The target is thioredoxin-dependent peroxiredoxin.

Target sequence: MSELKIGDPAPDFNLAADGGRTIKLSDCRGKAVVVYFYPKDDTPGCTTEAQSFSALKPEFDALGVRIIGISPDTAAKHDRFKAKHGLAVDLAADTDSATCAAYGVWAEKSMYGKTYMGVERSTFLIKADGTIAQIWRKVKVPGHAEAILEAARGL

Starting minibinder sequence: GNNNGEFLTEEEMKEDLRKFLKDMLSDLETGKGDLKKLLRKARKFMRKNKKDVIDFIQDFYDGEEYKEMMRILNEILEIIAQ

A model of the two together, with the target as the first chain:
Amino acid sequence: MSELKIGDPAPDFNLAADGGRTIKLSDCRGKAVVVYFYPKDDTPGCTTEAQSFSALKPEFDALGVRIIGISPDTAAKHDRFKAKHGLAVDLAADTDSATCAAYGVWAEKSMYGKTYMGVERSTFLIKADGTIAQIWRKVKVPGHAEAILEAARGL
Amino acid sequence: GNNNGEFLTEEEMKEDLRKFLKDMLSDLETGKGDLKKLLRKARKFMRKNKKDVIDFIQDFYDGEEYKEMMRILNEILEIIAQ
């Protein structure tokens, strides 16, 4: 199966989210959306990423750009993660990994001869019409949220 | 062994790494068997895998588990540096 590319329609999703809400990508038409995929709530790397996006949320709001983080954690775990760290971004629960798979970010990974399936840290910038404007794969967290903001300004 | 015969889940991978590093530290601390050989193996492992291990710990362990894993890793690194 081919990877998603710039210009493709972003796969829709309809996921339980923090705060007892549901987030459906197709409801976001008319606004650009940053969708970022991360491995696991409340780990140091994923916390830094969520805090980085939360710190820039006022600038994303000024652009009319929505930020949604997606991981396999439950909505209840997302509630605790947001409360613990005062996070400002929406977090959607992909508990069966189906959305991660549809975006091509549920990947085979290996370390010291062991193989496991997991989320490859990735970010998609999605235009107001639902098509993909830009993709970041194998993301390293330092500086990433800032790079996404600059890309969003260039829409 | 591995009952799935294919891929570990994230939770199984966490437990495998935890056991692997705890066993390595225990072997190094007790000198069980040939300590010179144990040190050589641990040094080789860390030269090849330390970055990936740190990245995994930072992305998949939280709270007290994260602290425990970093403590174990750092104790191993300290021993093999001597």

Every structure and binding outcome here is a prediction from a modeled interface, not a measurement.

## Mutant 1: Y to Q at position 61

For Y to Q at position 61, the predicted outcome is no real change in affinity. The binder's Y61 sits in a loop and only grazes target T43 and P44, as does the glutamine. Binder V53 picks up contact with target M111, without evident benefit. The ring at 61 seems to contribute little, and the starting design remains the parent.

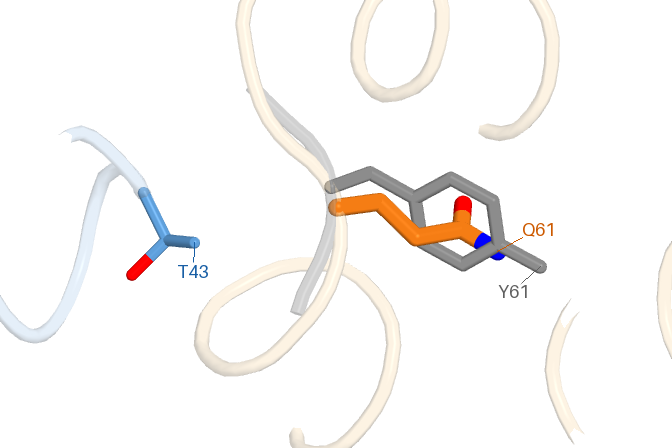
Y to Q at position 61 beside target T43, with the old side chain in gray, the new one in orange and the target in blue. These views use one predicted model apiece and draw its polar contacts as dashes; the text follows the consensus of the predictions, so the two can differ.

## Mutant 2: L to R at position 8, N to H at position 49

In the modeled complex, L to R at position 8 with N to H at position 49 reduces affinity. Binder loop residue 8 keeps its backbone hydrogen bond to target T115, but where leucine rests against target K114, arginine brings a positive charge up to that lysine. In binder helix 2, H49 makes fuller contact with target Y112 than asparagine does, while D52 loses contact with target M111. Charge repulsion is a plausible cause, though the mutations are not separated. Neither is kept.

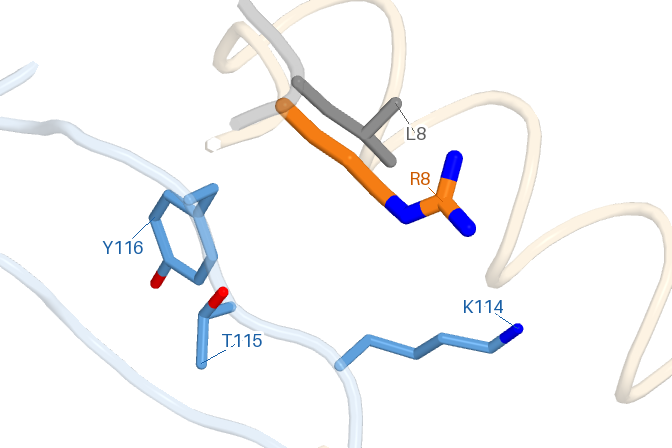
L to R at position 8, with target K114, T115 and Y116.

## Mutant 3: F to Y at position 60

The predicted effect of F to Y at position 60 on binding is favorable. Either ring, at the end of binder helix 2, lies against target P39, a common pairing of aromatic and proline. The added hydroxyl may suit a partly polar environment, but no new hydrogen bond appears, so the contacts leave the gain unexplained. This mutant becomes the parent.

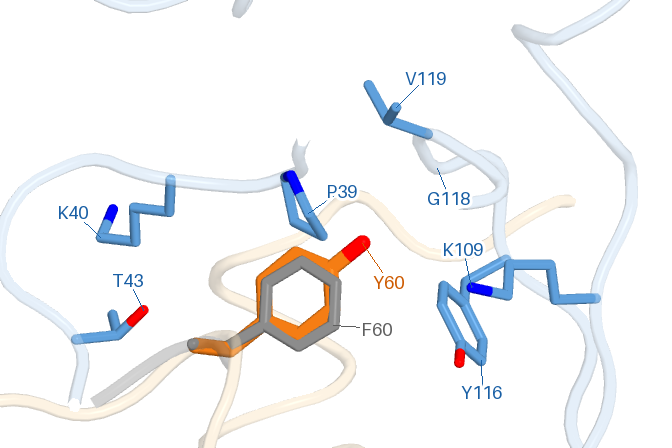
F to Y at position 60, with target residues including P39, T43 and Y116.

## Mutant 4: F to V at position 7

Modeled against the target, F to V at position 7 gives a gain in affinity. This binder loop residue gives up contact with target E108 but still lies along T115, Y116 and M117 of a target strand. Its neighbor L8 now touches target Y116 and adds a backbone hydrogen bond with target M117. Valine is beta-branched and favors an extended backbone, so it probably helps the loop pair with the strand. V7 joins Y60 in the parent.

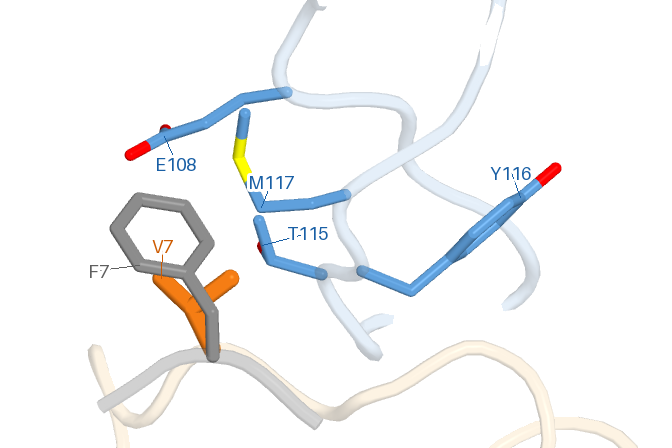
F to V at position 7, with target E108, T115, Y116 and M117.

## Mutant 5: V to I at position 53, Q to G at position 58

With V to I at position 53 and Q to G at position 58, the binder is predicted to grip the target about as tightly as the parent. Both are in helix 2. V53 sits against target M111, whereas the larger isoleucine only brushes it. Residue 58 hydrogen bonds to target T43 and G45 through its backbone, which glycine can also do, so the glutamine side chain looks dispensable. Neither mutation is carried forward.

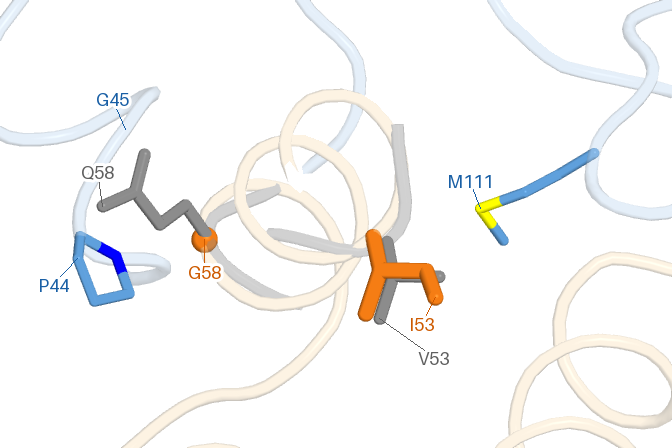
Q to G at position 58 and V to I at position 53, with target P44, G45 and M111.

## Mutant 6: Y to F at position 66

Put Y to F at position 66 into the parent, and the target is expected to find it an essentially unchanged partner. Both rings reach from binder helix 3 to target P44. That contact apparently has no need of the hydroxyl. The parent keeps Y66.

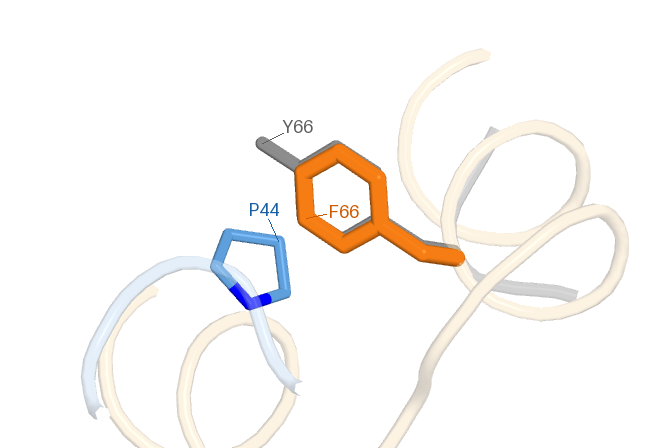
Y to F at position 66, with target P44.

## Mutant 7: E to F at position 6

The prediction for E to F at position 6 is no appreciable change in affinity. Glutamate in this binder loop skims target T115, and phenylalanine does no more. A large hydrophobic group generally needs a surface to bury itself against, and it seems to find none here. E6 stays.

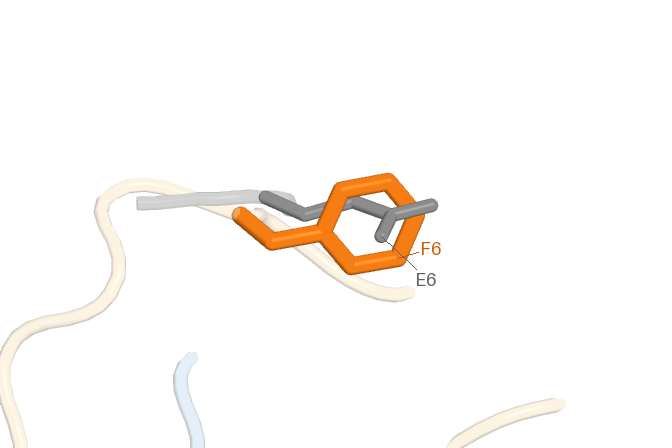
E to F at position 6, with no target residue near enough to draw.

## Mutant 8: D to E at position 55

In the computed complex, D to E at position 55 is affinity-neutral. Either acid forms a salt bridge from binder helix 2 to target K140. The flexible lysine can presumably accommodate the extra methylene without getting anything from it. The parent retains D55.

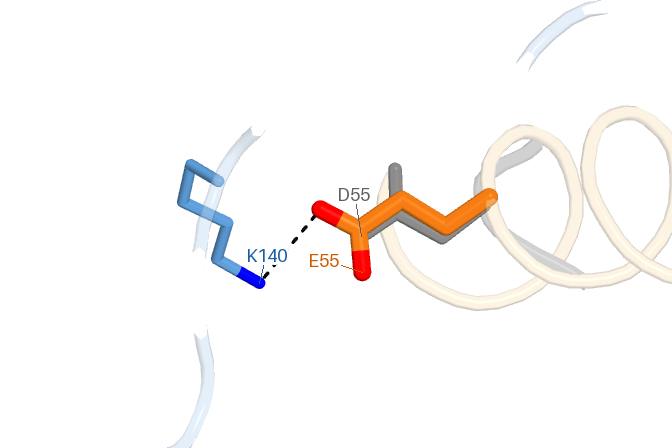
D to E at position 55, with target K140.

## Mutant 9: F to D at position 45, F to I at position 56

Together, F to D at position 45 and F to I at position 56 have a strongly unfavorable predicted effect on binding. In binder helix 2, F45 leans on target Y112, while aspartate makes no lasting target contact. I56 still meets target M111 and Y116, as F56 does.

Contacts also shift along binder helix 1. M13 and L17 stop packing against target Y112, and M13 also loses target K114. In exchange, binder L17 reaches target M111, and binder D16 gains a backbone hydrogen bond to target Y112. Losing the hydrophobic cover around that tyrosine is a likely cost, but the damage cannot be assigned to one mutation. Both are dropped.

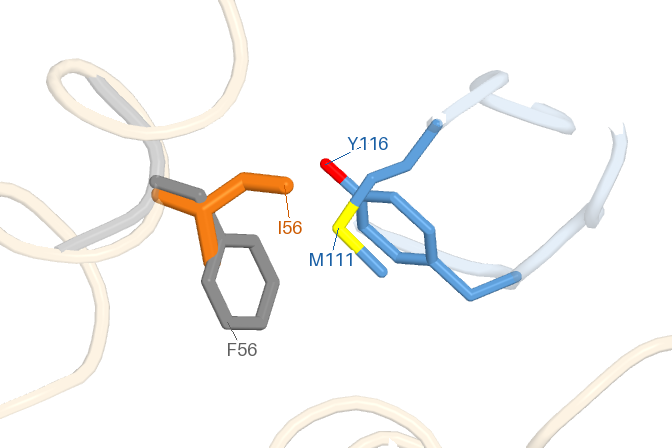
F to I at position 56, with target M111 and Y116.

## Mutant 10: D to E at position 62

Evaluated against the target, D to E at position 62 leaves predicted affinity about the same. The longer side chain extends from its binder loop to lie against target D42 and T43 and form a salt bridge with target K77. Like aspartate, though, it stays near the negative charge of target D42. The added contacts may be too exposed to count for much, and D62 remains.

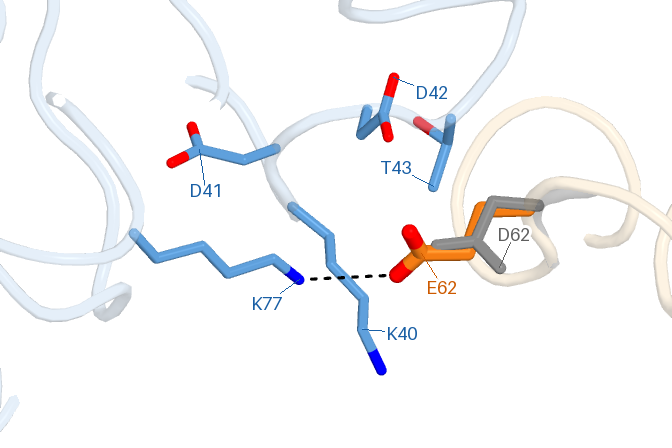
D to E at position 62, with target residues including D42, T43 and K77.

## Mutant 11: D to G at position 55

The binder with D to G at position 55 is modeled to hold the target about as tightly as the parent. Glycine gives up the salt bridge to target K140 and makes no consistent contact in its place. Since lengthening and removing the acid are both neutral, this bridge probably adds little, as is common for ion pairs competing with water. The parent is unchanged.

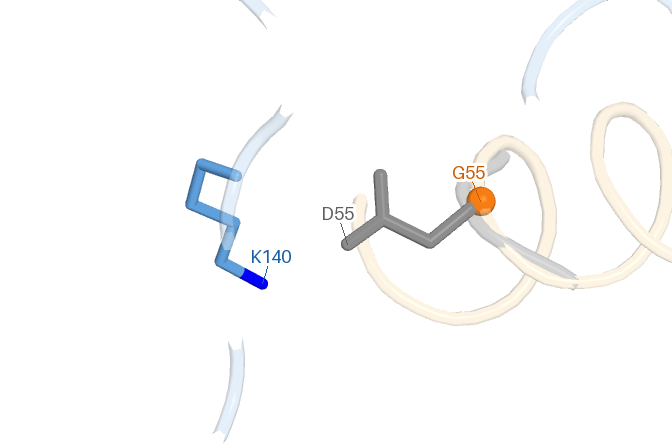
D to G at position 55, with target K140.

## Mutant 12: D to K at position 16

If D to K at position 16 is introduced, the target should find the binder much the same partner, according to the prediction. In binder helix 1, D16 hydrogen bonds to target Y112 and both touches and forms a salt bridge with target K114. Lysine keeps only the packing against K114. Binder L17 also loses its backbone hydrogen bond to target Y112, while binder V7 gains contact with target E108. The contacts do not make clear why the charge reversal is tolerated. D16 stays.

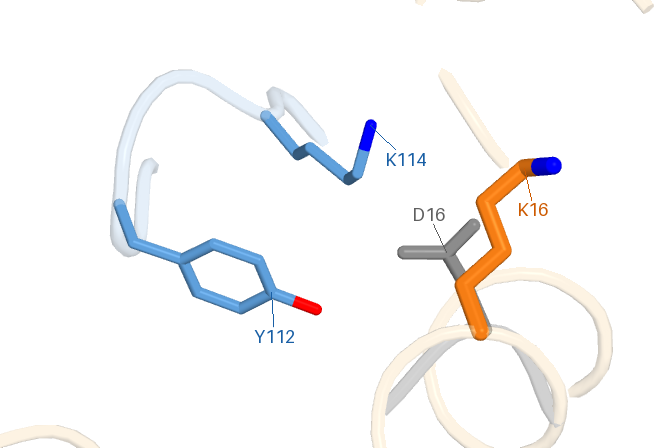
D to K at position 16, with target Y112 and K114.

## Mutant 13: L to A at position 8

For L to A at position 8, the predicted outcome is a loss of affinity. Alanine preserves the backbone hydrogen bonds to target T115 and M117 and still touches target Y116, but no longer reaches target K114. Binder F20 also loses contact with target Y112. Leucine's nonpolar bulk seems to add something beyond backbone pairing, which would also fit the arginine in mutant 2. The parent keeps L8.

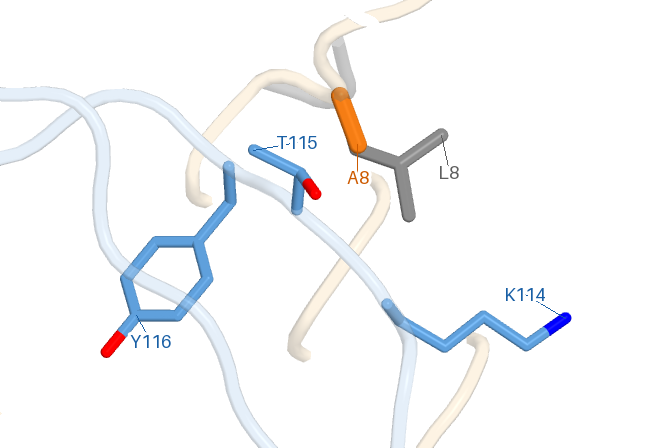
L to A at position 8, with target K114, T115 and Y116.

## Mutant 14: E to S at position 10, F to V at position 20

In the modeled complex, E to S at position 10 with F to V at position 20 enhances affinity. Both lie in binder helix 1. E10 has only glancing contact with target K40, W106, M117 and G118, and serine just grazes M117. V20 sits against target Y112, as F20 does.

Smaller side chains may let the helix settle more comfortably, but the contacts show no clear cause, and neither mutation is tested alone. Binder L8 even loses its contact with target K114, so that particular contact is probably not the whole of leucine's value. Both mutations enter the parent.

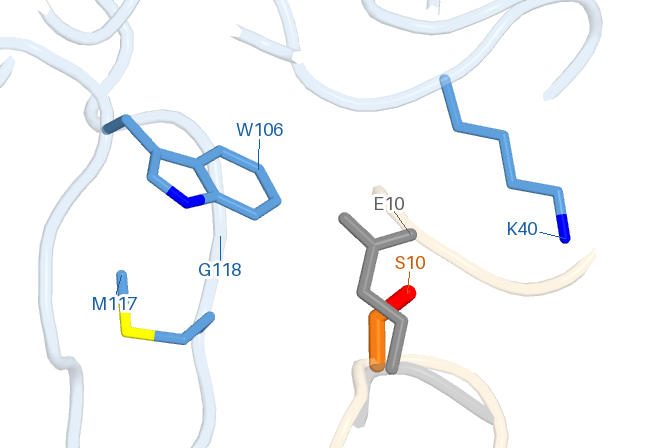
E to S at position 10, with target K40, W106, M117 and G118.

## Mutant 15: D to F at position 59

The computed effect of D to F at position 59 on binding is unfavorable. From binder helix 2, D59 rests on target P39 and forms a salt bridge with target R121. Phenylalanine keeps the backbone hydrogen bond to target T43 but trades those other interactions for contact with target G45. The site probably prefers a compact acid that can pair with the arginine. D59 is retained.

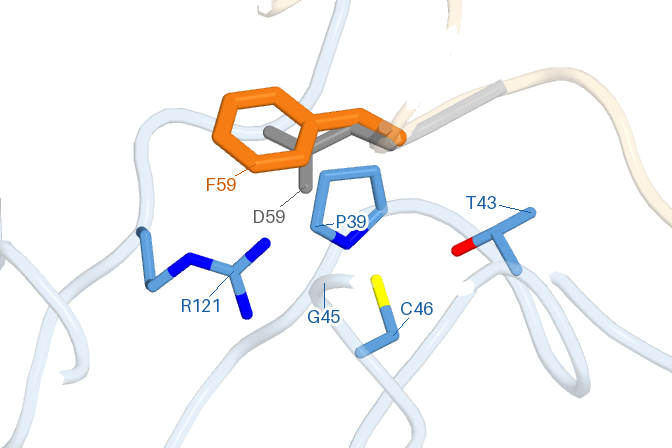
D to F at position 59, with target P39, T43, G45, C46 and R121.

## Mutant 16: F to L at position 56

With F to L at position 56, the binder is predicted to grip the target less tightly. Leucine touches the same target residues, M111 and Y116, while binder N49 loses contact with target Y112. A broad, flat ring likely fits against methionine and tyrosine better than a branched aliphatic chain does. That suggests isoleucine here may also contribute to the loss in mutant 9. F56 stays.

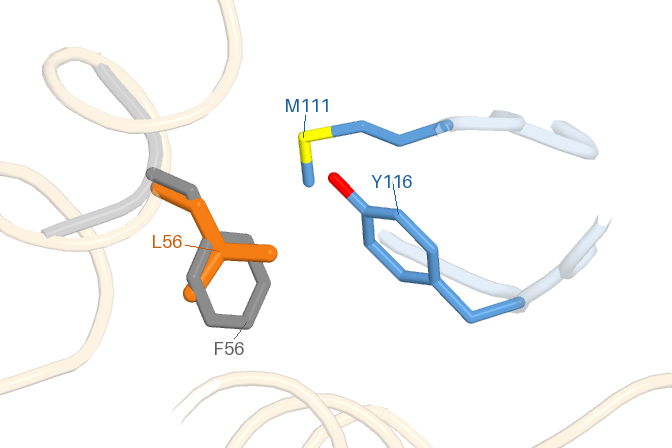
F to L at position 56, with target M111 and Y116.

## Mutant 17: E to K at position 6

Build E to K at position 6 into the parent, and the target is expected to find it neither a tighter nor a looser partner. Lysine, like glutamate, makes only slight contact with target T115. Acidic, aromatic and basic residues all fare alike here, suggesting that this loop position mostly faces solvent. The mutation is not kept.

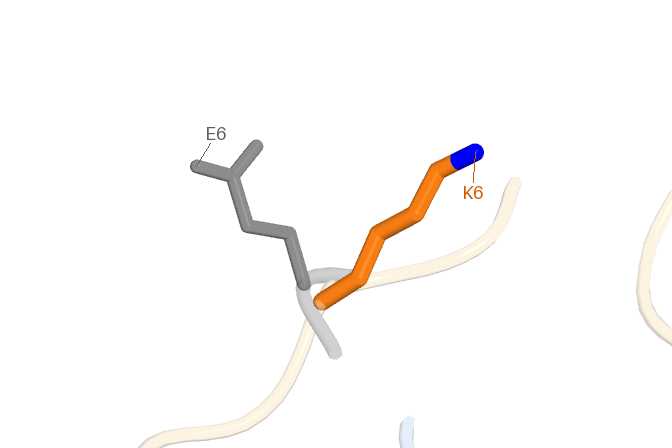
E to K at position 6, with no target residue close enough to show.

## The best design and what the target wants

The best design overall is mutant 14, which is predicted to bind far better than the start and has a confidently modeled interface. It carries F to V at position 7, E to S at position 10, F to V at position 20 and F to Y at position 60.

Final sequence: GNNNGEVLTSEEMKEDLRKVLKDMLSDLETGKGDLKKLLRKARKFMRKNKKDVIDFIQDYYDGEEYKEMMRILNEILEIIAQ

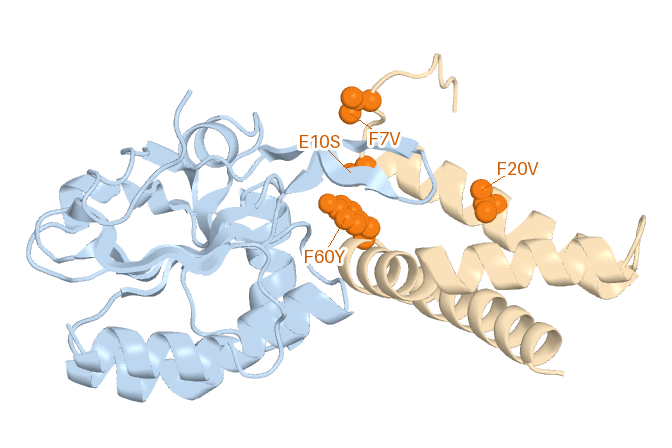
The whole final complex, with the target in pale blue, the binder in pale orange and side chains that differ from the start as orange spheres.

Along the target strand from T115 to M117, the predictions favor backbone pairing, with a compact valine at binder position 7 and leucine at 8. Around target M111, Y112 and Y116, they favor a hydrophobic surface with an aromatic ring at binder position 56. Binder M13, L17 and F45 also line this patch, though none is tested alone, and the smaller S10 and V20 are supported only as a pair. Near target P39 and R121, the preference is for aspartate at binder position 59 and tyrosine at 60.

Binder positions 6, 16, 55, 61, 62 and 66, and 53 with 58, tolerate the mutations tried without predicted gain, so an added or lost salt bridge is a poor guide by itself. The predictions argue against shrinking L8, making F56 aliphatic or replacing D59 with a bulky hydrophobe. Less directly, the double mutants also warn against a positive charge at binder position 8, next to target K114, and an acid in place of binder F45, which covers target Y112.